Student: The target is a type II toxin-antitoxin system PemK/MazF family toxin from Clostridia: MRPPDSTTSRTGKTRNLTSFTARNGKKRTNARSGFRPGDVVVVKDMPYKDIPGGKTRPSVVLSSYEHNKARQDLVVAKISGSAVAGKWDLKIERWLEAGLKKPSKVVCDHITVVSKVSVRTIGRLDAETLAGVREKITLLFGL

The starting nanobody, numbered sequentially along its chain, is: EVQLVESGGGLVQAGGSLRLSCVASGIPLGDELLAWYRQPPGNERDWVATIYEGRTTHADSVKGRFTVSRDNAKNTLYLQMNSLEPEDTATYYCWDYESDIWGQGTLVTVSS

Predicted starting complex, target first:
């Protein structure tokens, strides 16, 4: 086991440790370790075959904490720096606070699965933006 | 060639403060995207804070208590940790986005 590099991949043996110090109304969300919906991530070891300059764009975690604890993969939506082009794009107004390098959108219908071992968290969407993403996901799936 | 070395961990009482350092060699820390992570005992490594071009963002669990900063002249990233709680007990790592290199970690223990 590589202590600095591989620790995020030990999901199969993960204890369900929860921080309970937030009982007094302070840490009701995100008190537990692991990936959560709204986390802004990048994928570091995704080989893009023979494309020079091919790169992985940042993404936002969609899958629930419970899913992410139980599986080795995450369900994510792509983040893009392109202008909003349609109904399924959601502008990230607070992109700086989310840890992004430039103005960005969530491409809510560009959903994929990525391996946890290759994923690094760099930030998090604010609650309003995450709620908007969830609305678009609900509409996308006809829920 | 690229190395990150964390230091400044130790035992501290709840409510106390510590400042962690991460000294880099083989890369200039200038405009790099850098992050602090922590691994509580028996848990996954969690994101703590990111700094990029002087802009910072922090995990909700540490907002208002932890501050990330850097000193480019010393090629050093800092994490100032105030109002420490037992739940902050972890090994703390710094991480460089471009190289995907981690430090060895420094242990912080917060006693009640």

How does it sit?

Tutor: Its framework and CDRs lie against a target strand, R120 to G123. Binder Y37 and T50 hydrogen-bond to that strand's backbone, while L33, W47, W95 and W102 pack against it. CDR2 also reaches target L96, E97 and K101, and CDR3 meets target V42 and K44. All structures and effects here come from computation, not experiment.

Student: What about Y to R at position 52 with D to E at position 100?

Tutor: Computed binding goes down. In CDR2, arginine keeps the tyrosine's contact with target K101 and adds a hydrogen bond to the target G99 backbone. In CDR3, the longer acid trades a salt bridge with target R120 for one with K44. The pose shifts, and neither substitution can be blamed alone.

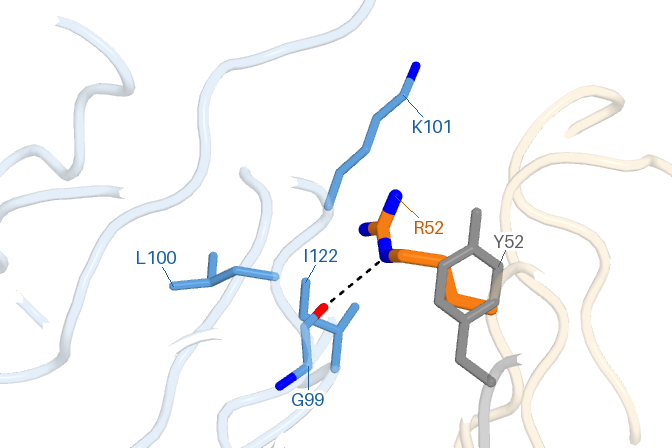
Y to R at position 52 near target G99, L100 and K101, with the old side chain gray, the new orange and the target blue. The close-ups each come from a single predicted structure, whose polar contacts are dashed; a bond that most other predictions lack is treated as absent in the text.

Student: And T to Q at position 50 with Y to K at position 52?

Tutor: This CDR2 pair is predicted to be very harmful, leaving no reliable pose. T50 normally hydrogen-bonds to the backbone of target I122. Glutamine may be too long for that, and lysine would put positive charge beside target K101.

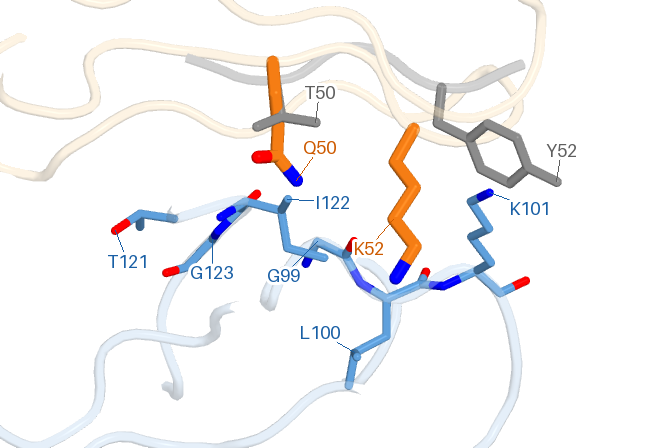
Both substitutions overlaid on the earlier pose, near target K101 and I122.

Student: What does T to F at position 50 do alone?

Tutor: It is expected to reduce affinity sharply, again without a credible pose. Phenylalanine is bulky and lacks a hydroxyl, so the bond to target I122 probably matters.

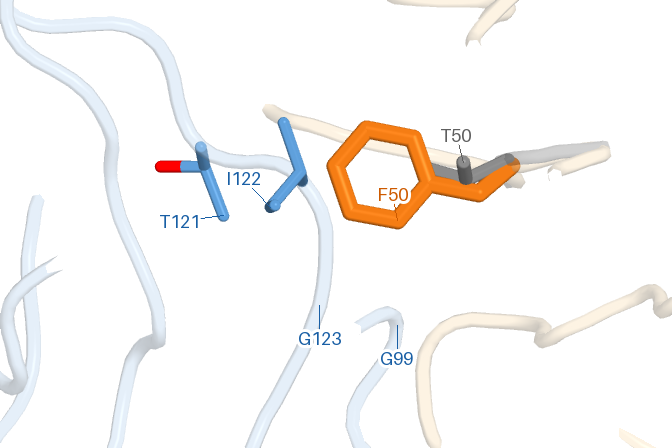
T to F at position 50 overlaid on the earlier pose, near target T121 to G123.

Student: How about Y to L at position 97 and S to Y at position 99, in CDR3?

Tutor: Computed binding goes far down. Y97 packs against target V42 and K44, with a backbone hydrogen bond to K44, while S99 has no stable partner. The variant finds no dependable pose, so the cause stays open.

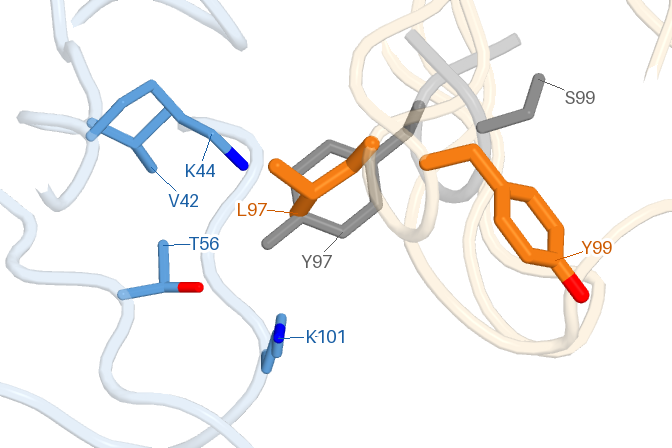
The substitutions at 97 and 99 near target V42, K44 and K101.

Student: What about L to V at position 33, in CDR1?

Tutor: That is predicted to be strongly harmful. Leucine rests on target I122, whereas valine only grazes target K101 in a shifted pose. Lost hydrophobic reach is a plausible cause.

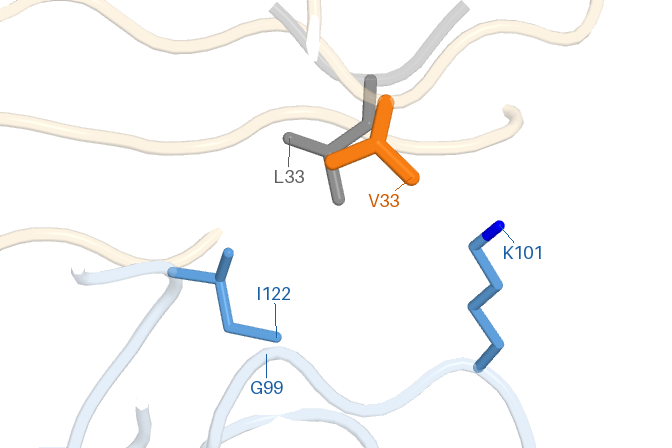
L to V at position 33 near target K101 and I122.

Student: And T to D at position 57 with D to E at position 100?

Tutor: Expect much reduced affinity, with no convincing pose. T57 in CDR2 donates a hydrogen bond to the backbone of target E97, which a charged aspartate could hardly do. The longer acid at 100 may also disturb the bridge to target R120.

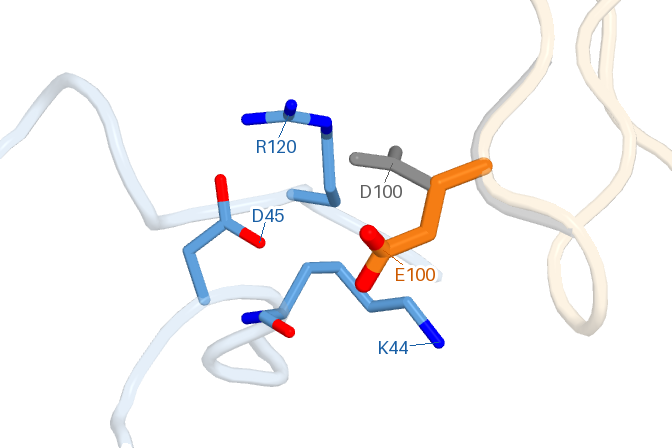
D to E at position 100 overlaid on the earlier pose, near target K44, D45 and R120.

Student: What of R to Y at position 55 with Y to K at position 97?

Tutor: Computed binding drops steeply, and the binder cannot be placed reliably. R55 in CDR2 normally lies against target L96. Lysine at 97 might be repelled by target K44, though the pair hides which substitution matters.

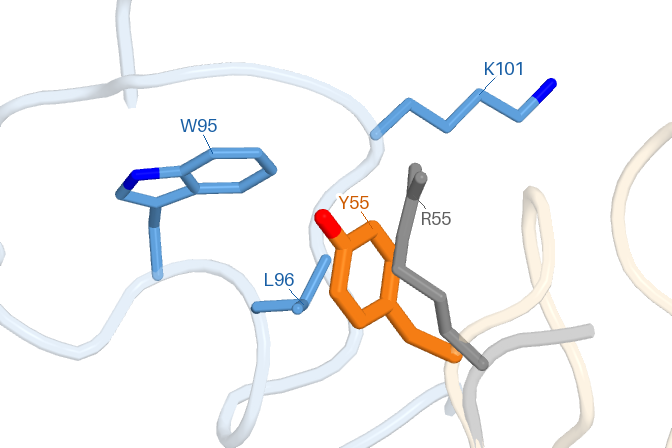
R to Y at position 55 overlaid on the earlier pose, near target W95, L96 and K101.

Student: And R to H at position 55?

Tutor: It is predicted to be helpful and becomes the running best. Histidine keeps the contact with L96, on a target helix, as the pose adjusts. A compact, largely neutral ring may suit that leucine better than a long cation does.

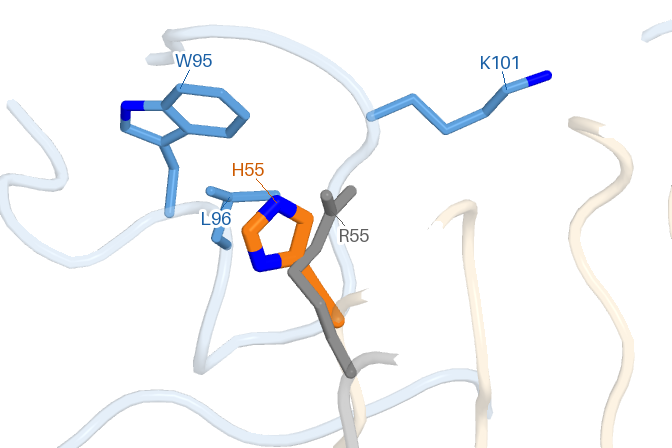
R to H at position 55 near target W95, L96 and K101.

Student: What about H to Y at position 58 with S to D at position 99?

Tutor: Computed binding goes down greatly. Neither the CDR2 nor the CDR3 position holds a lasting contact, before or after. The pose moves and binder L33 leaves target I122, suggesting an indirect effect.

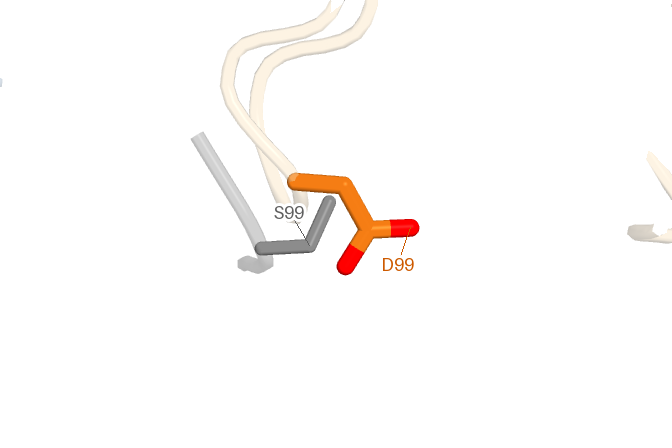
S to D at position 99, with no target residue close enough to draw.

Student: How about G to K at position 30 and E to D at position 98?

Tutor: The pair is expected to enhance affinity, so it joins H55 in the running best. Position 30 in CDR1 has no steady partner either way. In CDR3, E98 forms a salt bridge with target K101, whereas aspartate merely brushes K44 and K101 in a shifted pose. These contacts don't explain the gain.

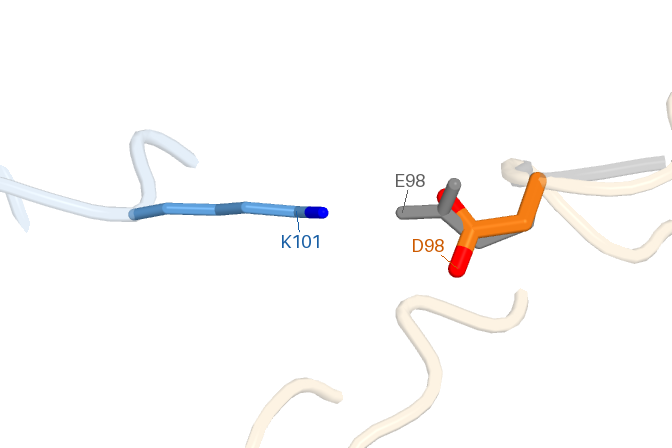
E to D at position 98 near target K101, with the old binder overlaid on the new pose.

Student: What does S to D at position 99 do by itself?

Tutor: It is predicted to be very harmful. Neither side chain engages the target steadily, but the pose shifts and binder E44 loses a salt bridge with target K116. Perhaps serine helps shape CDR3.

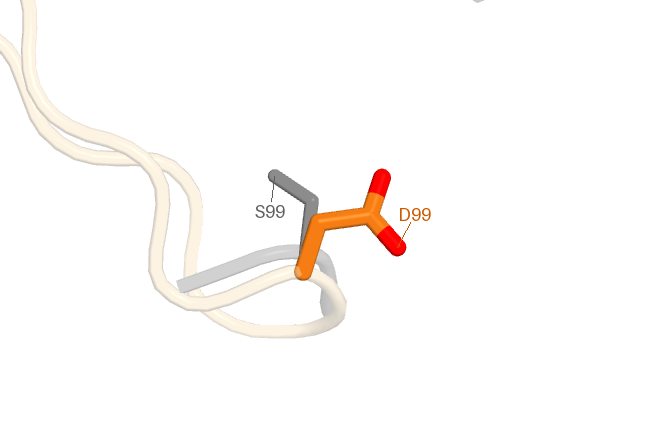
S to D at position 99, old binder overlaid on the new pose, with no target residue near enough to show.

Student: And H to M at position 55 with Y to Q at position 97?

Tutor: Computed binding falls heavily, with no trustworthy pose. H55 touches target L96, and Y97 by now packs against target V42 and K101. Polar glutamine may replace that ring poorly, but methionine could contribute too.

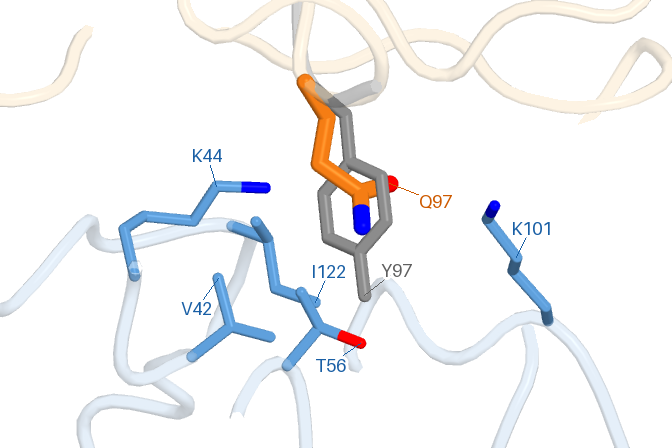
Y to Q at position 97 overlaid on the earlier pose, near target V42, K44 and K101.

Student: What about L to A at position 33 with Y to V at position 97?

Tutor: Together they are expected to reduce affinity. Alanine gives up leucine's packing on target I122 and hardly reaches K101. As the pose moves, valine at 97 takes up I122, perhaps partly compensating, but lacks the backbone bond to target K44.

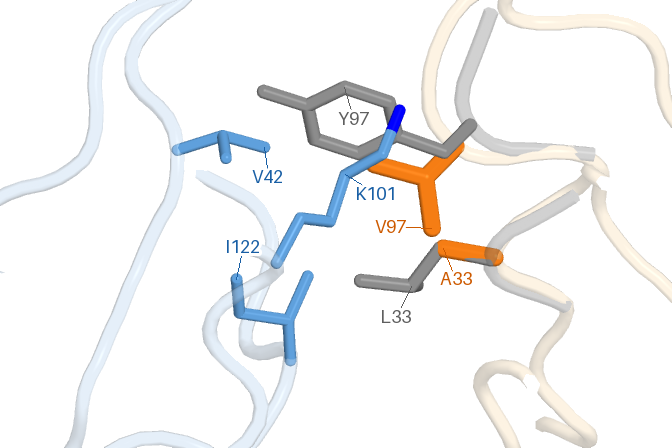
The substitutions at 33 and 97 near target V42, K101 and I122, with the old binder overlaid on the new pose.

Student: And T to V at position 50 with Y to D at position 52?

Tutor: The prediction is severely harmful, with no settled pose. Valine resembles threonine in shape but cannot hydrogen-bond to target I122, while aspartate removes the ring lying against target K101. Either loss could matter.

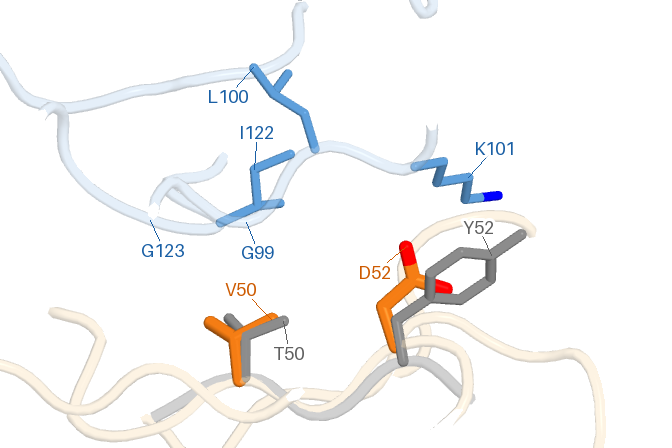
The substitutions at 50 and 52 overlaid on the earlier pose, near target K101 and I122.

Student: How about E to K at position 32 with Y to I at position 97?

Tutor: Computed binding goes up, and both enter the running best. Position 32 in CDR1 has no steady contact before or after. Isoleucine leaves the tyrosine's partners and takes over target I122 from binder L33, a natural hydrophobic match. In the shifted pose, binder D31 makes a backbone hydrogen bond to target K101, and binder D60 pairs with target R36. Neither substitution earns the credit alone.

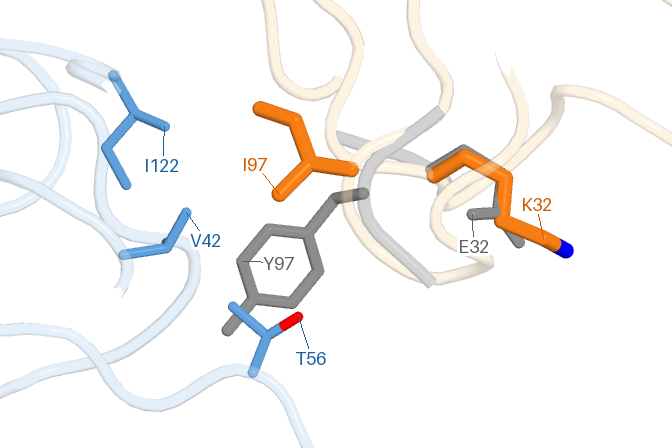
The substitutions at 32 and 97 near target V42, T56 and I122, with the old binder overlaid on the new pose.

Student: What about Y to W at position 52 with D to N at position 98?

Tutor: They are expected to reduce affinity greatly. Tryptophan still lies against target K101, but neutral asparagine loses the salt bridge that D98 has regained with it. The binder's D31 and D60 contacts vanish too as the pose shifts.

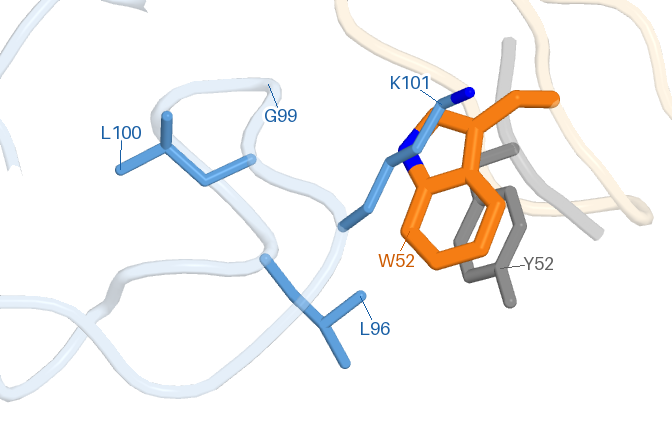
Y to W at position 52 near target L96, G99 and K101.

Student: And L to F at position 33 with I to F at position 97?

Tutor: Computed binding goes far down. F33 adds target I122 to its K101 contact, while F97 leaves I122 for target V42, T56 and the K44 backbone. The larger rings seem to displace the binder, which loses its D31 hydrogen bond and its D60 and D98 salt bridges.

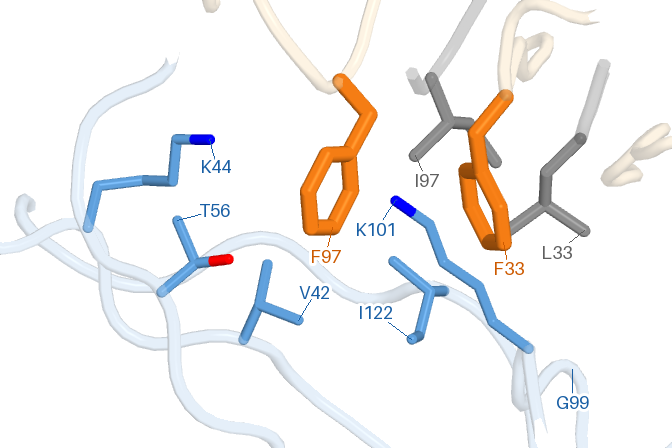
The substitutions at 33 and 97 near target V42, T56, K101 and I122.

Student: Which design is best overall?

Tutor: The one carrying K30, K32, H55, I97 and D98. Its modelled interface is confident, and its predicted binding is far better than the starting design's: EVQLVESGGGLVQAGGSLRLSCVASGIPLKDKLLAWYRQPPGNERDWVATIYEGHTTHADSVKGRFTVSRDNAKNTLYLQMNSLEPEDTATYYCWDIDSDIWGQGTLVTVSS

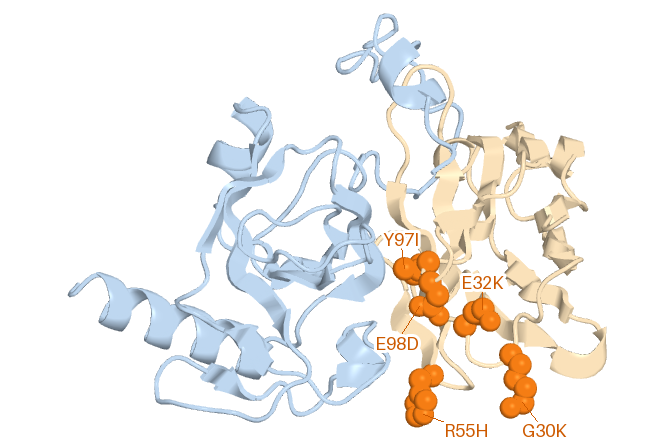
The final complex, target pale blue and binder pale orange, with side chains that differ from the start as orange spheres.

Student: So what does this target want?

Tutor: The predictions favor covering its R120 to G123 strand with binder W47, W95, W102 and a branched hydrophobic residue, isoleucine, at 97. Its exposed backbone suits hydroxyl donors, with binder Y37 reaching T121, T50 reaching I122 and T57 reaching E97. Target K101 is best met by binder L33, Y52 and an acid at 98, and target L96 by histidine at 55. Binder D60 and D100 supply acids for target R36 and K44.

They argue against replacing T50, shortening L33 or putting aspartate at 99. Replacing Y52, using lysine or glutamine at 97, and placing phenylalanine at both 33 and 97 also look unfavorable, though that evidence comes only from paired substitutions.